The target is a putative integron gene cassette protein from an unclassified Hyphomicrobium.

Target sequence: MTNEPRHRRTGETLSEVIAQHPNELPYDAVALMHIVPTGRVNFGLTGDALTDYVRRSVRALLEAGAVPVTHIPGNGYEFTYETKYGSTIDEITEGVVKEWLTLPDDPLVLAGEGAWFARPDPKFPKYVKLD

Starting nanobody, numbered sequentially rather than by an antibody scheme: QVQLQESGGGLVQAGGSLRLSCAASEHTYGFFGMGWFRQAPGKEREFVAAITWATGRTYYADSVKGRFTISRDNAKRTQYLQMSSLKPEDTAVYYCAAGDRFARIDDPESYDYWGQGTQVTVSS

In silico complex, binder last:
């Protein structure tokens, strides 16, 4: 039986929280600025455990149909496709993690420079632009 | 720890308008959104409106669509609920809420931080 850490406020296991990340996709884009603080603050994860949690979280989003996106310059609320991480789930996941590990531990930096993910949505095409 | 404080409630005649504000004590980075709920005496807390953090999409309960508008000013750490065409059935305590979990935007269980509430009373 796995002794998973539990969310400090809710008591949910780490696996349960990872499985919930895609639940936001029908409503909004999801980013490392949401994912990393949850692992670090709410679960107390550091080092390799935090990295593994981030990797698993990114994979869960991609498997649920999300794609990487980036902000349109000068507009923090509109997005277009981000292709720099590669094309496969493995390539994107590892590219996102490598980039994140080069960034300062600062939510503003994560919001501006960390990865974002969105599910293409015909109702809201404005935040996901096909190239 | 984030603290939320509502303001702008009061007494207003039917057909009137009010603007509620909800100020956060610090930046709400890592939050998925902010919302408003209301509770009339003897009733369960009910979803009113929400705005998402990343794209600013807005969601409204059917009972308020077309009459209420949610907005935010991230630089001021404040969200607003503009209420127009108010009806006596809008009378309630209005609560501001914020959530840092991946969950359903219209579900009070999705929100971890709550204000103390502000009374809105709409007279006929």
């Amino acid at each position: 039986m796995t002794n998973e850490p539990r969310h400090r406020r809710t008591g949910e296991t780490l696996s349960e929280v990872i499985a919930q990340h895609p639940n936001e996709l029908p409503y909004d884009a999801v980013a490392l600025m949401h994912i990393v603080p949850t692992g670090r603050v709410n679960f107390g994860l550091t080092g390799d455990a935090l990295t593994d949690y981030v990797r698993r979280s990114v994979r869960a989003l991609l498997e649920a149909g999300a794609v990487p996106v980036t902000h349109i310059p000068g507009n923090g609320y509109e997005f277009t496709y981000e292709t720099k991480y590669g094309s496969t789930i493995d390539e994107i996941t590892e590219g996102v993690v490598k980039e994140w590990l080069t960034l300062p531990d600062d939510p503003l930096v994560l919001a501006g420079e960390g990865a974002w993910f969105a599910r293409p949505d015909p109702k809201f095409p404005k935040y996901v632009k096909l190239d | 720890q984030v603290q939320l404080q509502e303001s702008g409630g009061g007494l207003v005649q039917a057909g009137g308008s009010l603007r509620l504000s909800c100020a956060a004590s610090e930046h709400t980075y890592g939050f998925f959104g902010m919302g408003w709920f209301r509770q009339a005496p003897g009733k369960e807390r009910e979803f009113v409106a929400a705005i998402t953090w990343a794209t600013g999409r807005t969601y409204y309960a059917d009972s308020v669509k077309g009459r209420f508008t949610i907005s935010r000013d991230n630089a001021k750490r404040t969200q607003y609920l503009q209420m127009s065409s108010l009806k006596p059935e809008d009378t309630a305590v209005y609560y501001c809420a914020a959530g840092d979990r991946f969950a359903r935007i219209d579900d009070p269980e999705s929100y971890d931080y709550w204000g103390q509430g502000t009374q809105v009373t709409v007279s006929s």

Every structure and outcome here is a computed prediction, and none has been measured in an experiment.

The starting nanobody has no reliable pose, so its contacts are unknown. What do G33→A in CDR1 and R101→P and D107→R in CDR3 do?

Result: Predicted binding is weaker. The mutant also lacks a reliable pose, leaving no contacts to explain why.

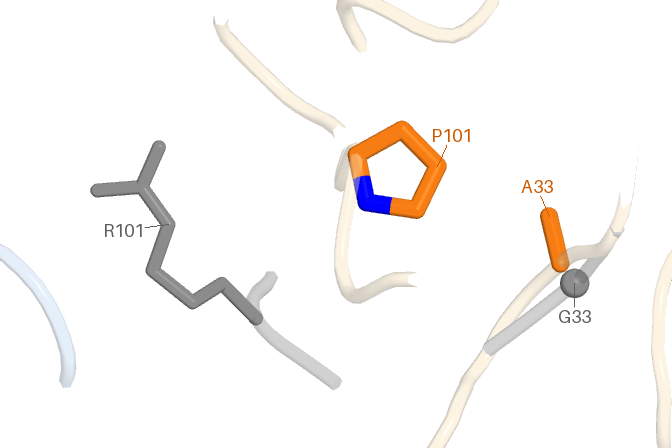
R101→P and G33→A, superimposed on the mutant's pose; close-ups show old side chains gray, new ones orange and target residues blue, though none is near enough here. In every panel, a dashed line is a polar contact in that particular model; only those that persist from model to model count as bonds in the text.

Again without known contacts, how does the nanobody fare with G30→F, R104→P and S110→D?

Result: Predicted affinity is about unchanged. The pose stays unresolved, and the start remains the working design.

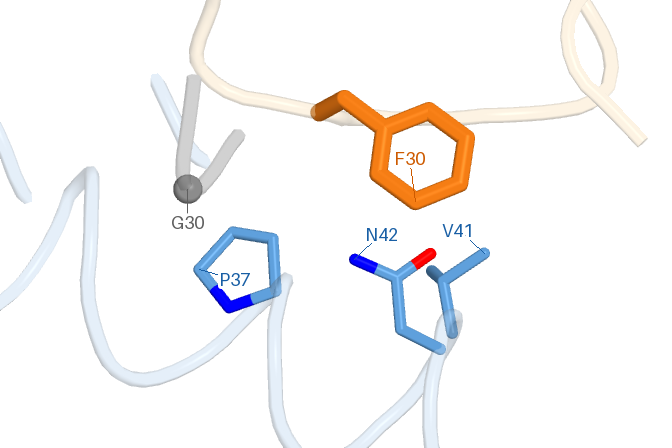
G30→F near target P37, V41 and N42, superimposed on the mutant's pose.

What about F31→L in CDR1 with T55→G and R57→N in CDR2, also of unknown contacts?

Result: The set is predicted to be harmless, but brings no gain or settled pose and is dropped.

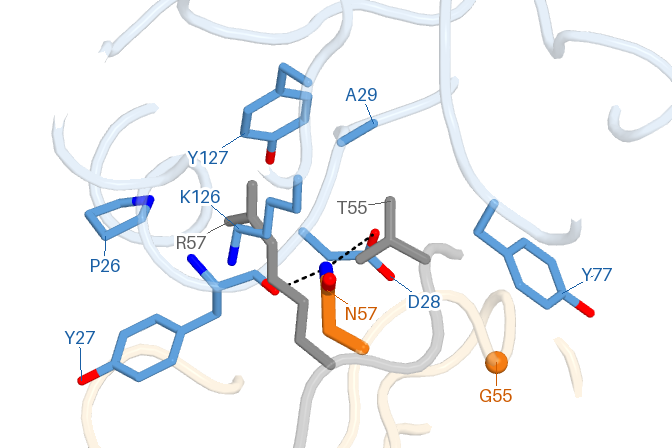
R57→N and T55→G near target Y27, D28 and Y77.

What happens when CDR3, still unplaced on the target, takes A103→G and Y113→W?

Result: Predicted affinity rises, and this becomes the working design. A pose emerges with W113 against target R9 and G103 grazing target N23, E24 and Y27. Tryptophan's broad ring may suit the arginine, although neither mutation is tested alone.

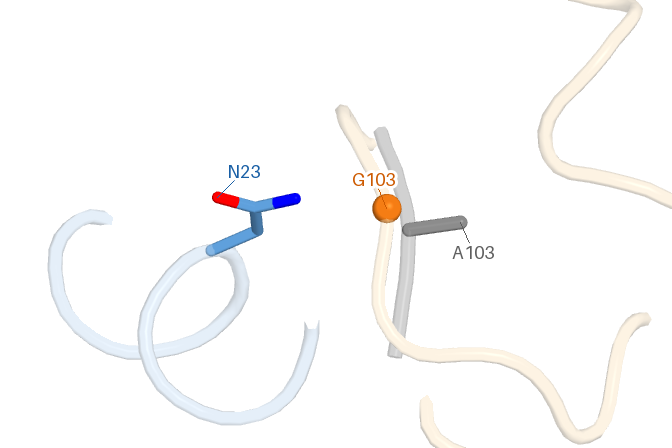
A103→G beside target N23.

Binder W53 contacts target M33 and H34, A54 meets target D28 and W116, and Y59 and I105 rest on target Y27. What follows from W53→S, A54→F, Y59→R and I105→V?

Result: The mutant is predicted to bind worse and has no dependable pose. Lost aromatic packing or crowding at position 54 could be responsible.

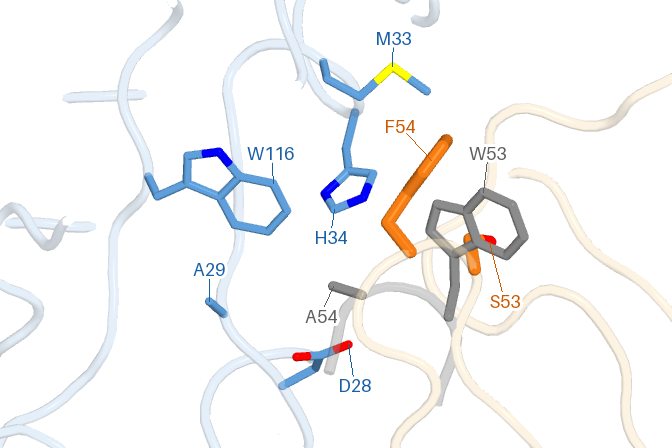
A54→F and W53→S near target D28, M33, H34 and W116.

Binder D100 forms a salt bridge with target R9, R57 and D106 brush target Y27, and Y29 has no stable partner. What do Y29→K, R57→Q, D100→Y and D106→W do?

Result: They are predicted to weaken binding, and the pose becomes uncertain. Removing the salt bridge is one plausible cause.

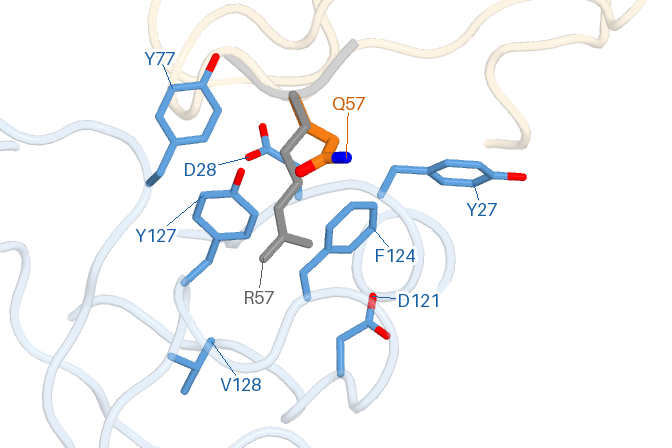
R57→Q near target Y27, D28 and Y77, superimposed on the earlier pose.

Binder G30 skims target H34, G33 has no regular contact, W53 lies on target M33 and H34, and R101 meets target T10 and E12. How do G30→F, G33→A, W53→Y and R101→N fare?

Result: Predicted binding is much stronger, and all four enter the working design. In a shifted pose, F30 covers target P37, T38, V41 and N42, while N101 hydrogen-bonds to target E12 and Q20. Y53 retains target H34, and A33 makes no lasting contact. Filling a partly nonpolar patch probably helps, but G30→F brought no gain in its earlier combination, so context seems to matter.

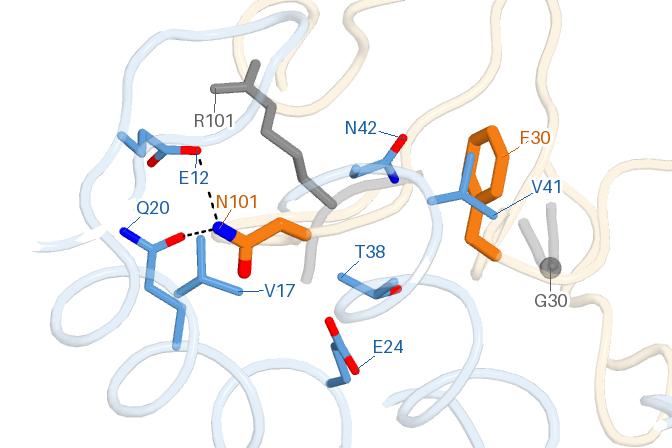
R101→N and G30→F near target E12, Q20, V41 and N42.

Binder F31 hydrogen-bonds to target H34 through its backbone, F32 lies against target E24, Y27 and D28, and G103 and R104 skirt target Y27. What comes of F31→S, F32→K, G103→N and R104→L?

Result: Predicted affinity falls sharply. K32 gains a salt bridge to target E24 and N103 a hydrogen bond to target N23, but the pose moves and CDR1 loses packing on target P107 and L108. The new polar contacts apparently cannot replace the aromatic ones.

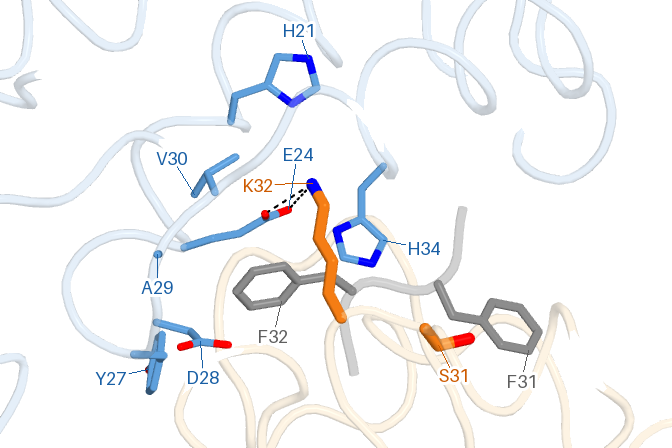
F32→K and F31→S near target E24, Y27 and H34.

Binder Y29 sits on target P37, P107 and L108, while G103 and R104 remain at the edge of target Y27. What is the effect of Y29→F, G103→T and R104→W?

Result: The trio is predicted to be helpful and joins the working design. F29 adds target M33 to its partners, whereas T103 and W104 stay peripheral. This nonpolar patch may prefer a ring without a hydroxyl, though the mutation is not isolated.

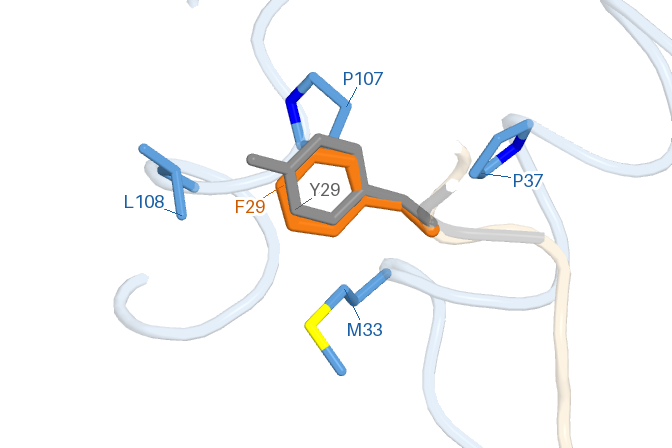
Y29→F among target M33, P37, P107 and L108.

Binder F30 spans target P37, T38, V41 and N42, and R57 forms salt bridges with target D28 and E78. The backbones of F102 and D112 bond to target E24 and R9, respectively. What do F30→N, R57→G, F102→L and D112→S do?

Result: Predicted binding is far weaker. N30 keeps only target P37 and G57 loses its contacts, while L102 preserves the backbone bond. Lost packing and charge pairing are the likely costs.

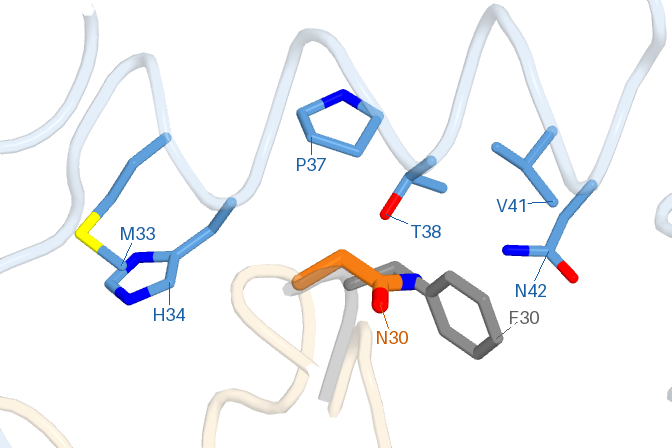
F30→N near target P37, T38, V41 and N42.

Binder F29 and F30 flank target P37, A54 touches target D28 and W116, and F102 bonds to target E24. How does the mutant with F29→L, F30→Y, A54→K and F102→Y compare?

Result: It is predicted to bind much worse. K54 gains extensive contacts, including a salt bridge to target E24, but the pose shifts, L29 leaves target P37 and L108, and Y30 only grazes target V41. The long lysine may displace the binder.

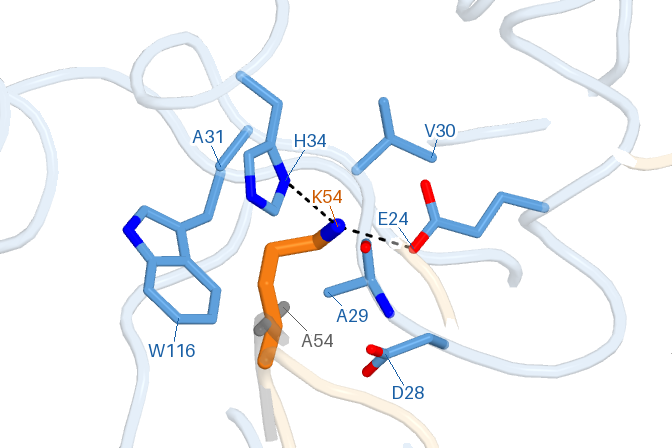
A54→K near target E24, D28 and W116.

Binder F29 occupies the patch around target P107, R57 pairs with target D28 and E78, T103 brushes target N23 and Y27, and I105 rests on that tyrosine. What about F29→L, R57→F, T103→W and I105→L?

Result: These are predicted to be very harmful. With no trustworthy pose, the contacts cannot say which mutation matters most.

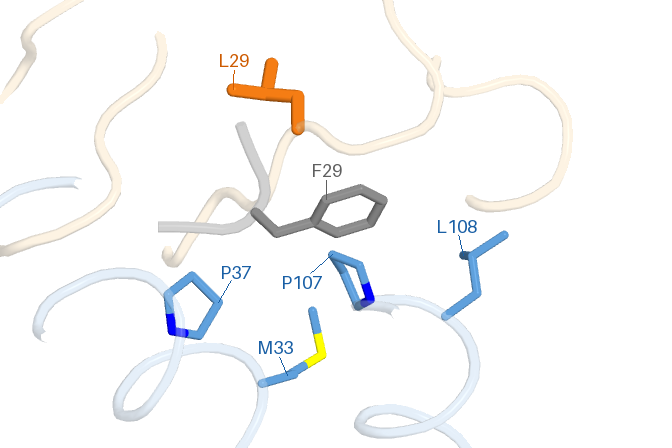
F29→L near target M33, P37, P107 and L108.

Binder F29 contacts target M33, P37, P107 and L108, Y53 now just grazes target D28, and R57 pairs with that acid and target E78. What follows from F29→Y, Y53→D and R57→L?

Result: Predicted affinity falls. Y29 moves to bond with target N42, and F30 loses target P37, T38 and V41. D53 bonds to target H34, but L57 cannot form salt bridges. Both the rearranged rings and the missing charge may contribute.

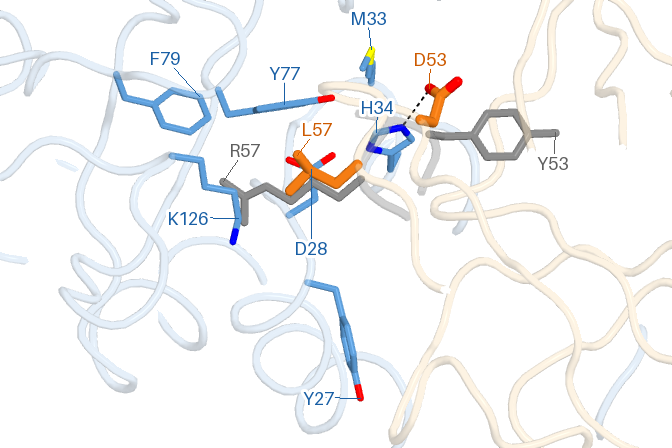
R57→L and Y53→D near target D28, H34 and Y77.

Binder T52 hydrogen-bonds to target D28, and W113 leans on target H7 and R9. What do T52→D and W113→L do?

Result: The pair is predicted to weaken binding greatly, and no clear pose remains. D52 could repel target D28, while leucine lacks tryptophan's flat face.

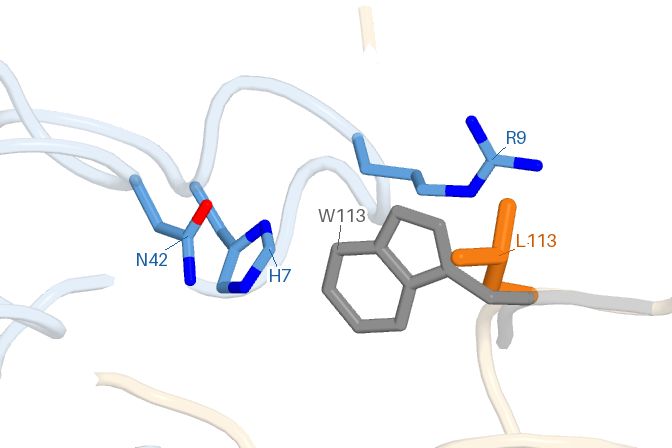
W113→L near target H7 and R9, superimposed on the earlier pose.

Binder T55 hydrogen-bonds to target D28 and E78 and nestles against target H71, F79 and W116. Binder D100 bonds to target H7, H34 and N42. How do T55→V and D100→M fare?

Result: Predicted affinity drops steeply. V55 keeps its backbone bond to target D28 but has no hydroxyl for the acids, and M100 only meets target P37. These sites appear to need polar groups, even though valine matches threonine in size.

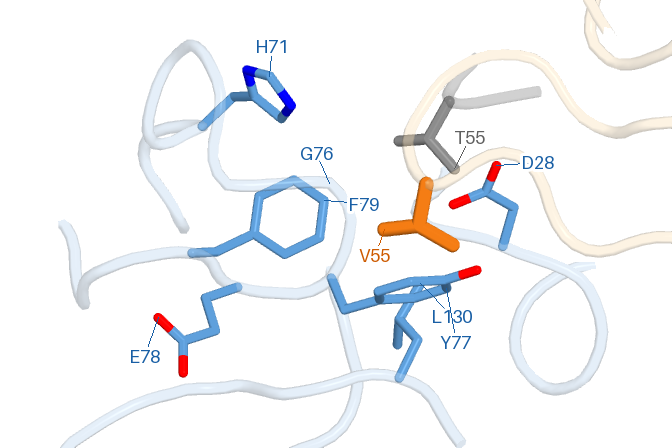
T55→V near target D28, H71, E78 and F79.

Binder F30 covers the patch around target V41, while Y53 lightly touches target D28. What happens with F30→S and Y53→K?

Result: The mutant is predicted to bind far worse. K53 forms a salt bridge with target E24, but S30 holds nothing steadily, and in the shifted pose F29 loses target P37, P107 and L108. The neighboring rings may support each other.

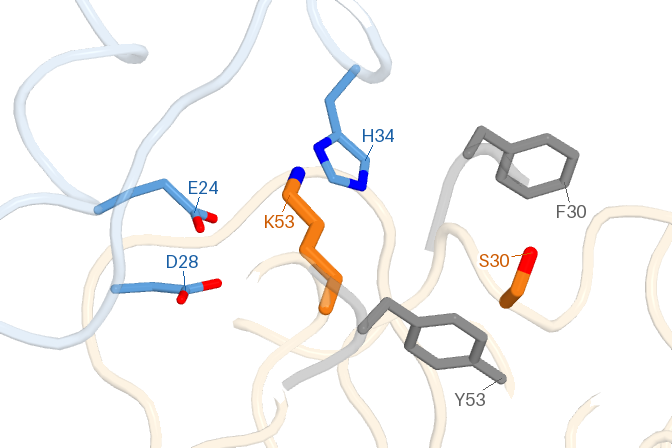
F30→S and Y53→K with target E24, D28 and H34, superimposed on the mutant's pose.

Binder F29 lies by target P107, F32 against target E24, Y27 and D28, T52 bonds to target D28, and Y59 bonds to the backbone of target Y27. What do F29→R, F32→Q, T52→S and Y59→E do?

Result: Predicted binding is much weaker, with a different pose. Of the new residues, only Q32 holds on, at target M33 and H34. Removing three aromatic rings probably costs too much packing.

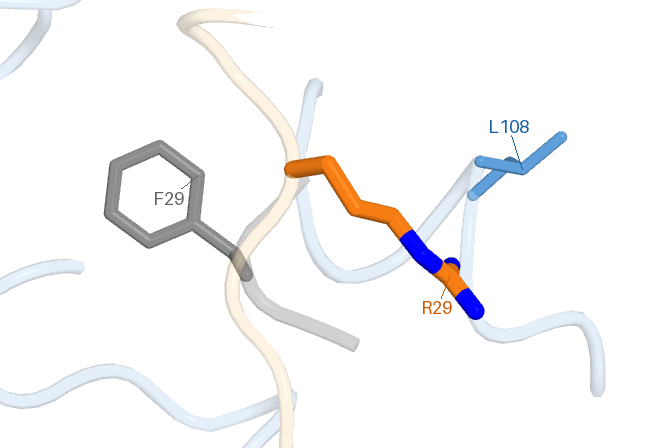
F29→R near target L108, superimposed on the mutant's pose.

Binder F32 rests on target E24, Y27 and D28, with Y53 at the fringe of that aspartate. What comes of F32→H and Y53→E?

Result: Predicted affinity falls substantially. H32 bonds to target E24 but leaves target Y27 and D28, and E53 makes only glancing contacts. Binder R57 also loses its salt bridge to target D28. A more polar ring and an added acid may fit this acidic surface poorly.

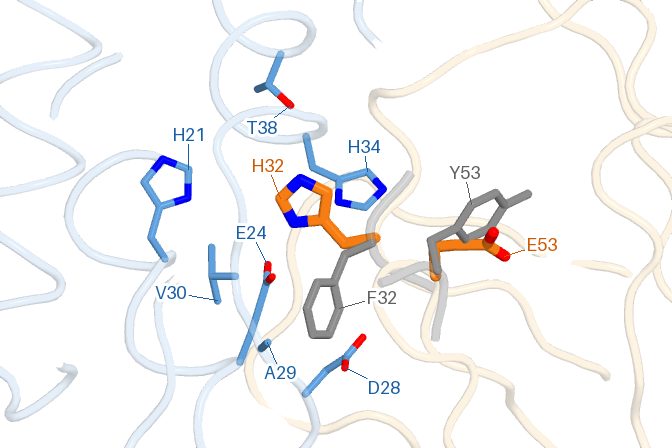
F32→H and Y53→E near target E24, D28 and H34.

The best design overall carries Y29→F, G30→F, G33→A, W53→Y, R101→N, A103→T, R104→W and Y113→W. It is predicted to bind far better than the start, with a confidently modelled interface.

Final sequence: QVQLQESGGGLVQAGGSLRLSCAASEHTFFFFAMGWFRQAPGKEREFVAAITYATGRTYYADSVKGRFTISRDNAKRTQYLQMSSLKPEDTAVYYCAAGDNFTWIDDPESYDWWGQGTQVTVSS

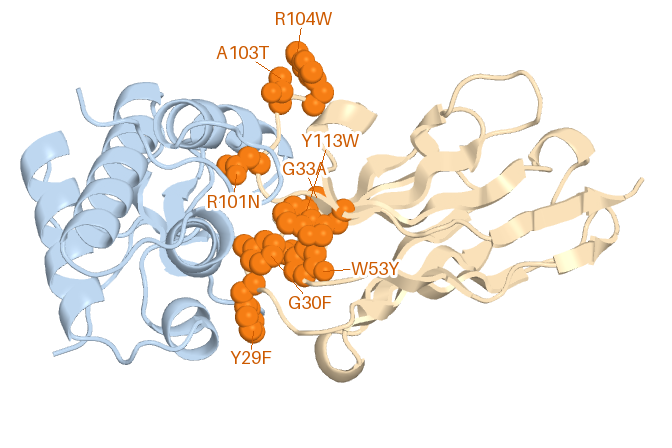
The final complex, with the target pale blue, the binder pale orange and side chains that differ from the start as orange spheres.

Because mutations always came in groups, preferences at single positions are inferences. In CDR1, the predictions favor phenylalanines at 29 and 30, covering the largely nonpolar surface of target M33, P37, V41, P107 and L108, and at 32, against target Y27. In CDR2, they favor hydroxyls at T52 and T55 and a positive R57 around target D28 and E78, with a small A54 beside target W116. Binder Y59 and I105 supply packing on target Y27. In CDR3, they favor polar D100 toward target H7 and N42, neutral N101 by target Q20 and H21, and a broad W113 against target H7 and R9.

The predictions argue against shrinking or adding polarity to those CDR1 rings, placing acids near target D28, and making positions 55, 57 or 100 nonpolar. They also discourage chasing target E24 with lysine: each such salt bridge came with a shifted pose and much weaker predicted binding.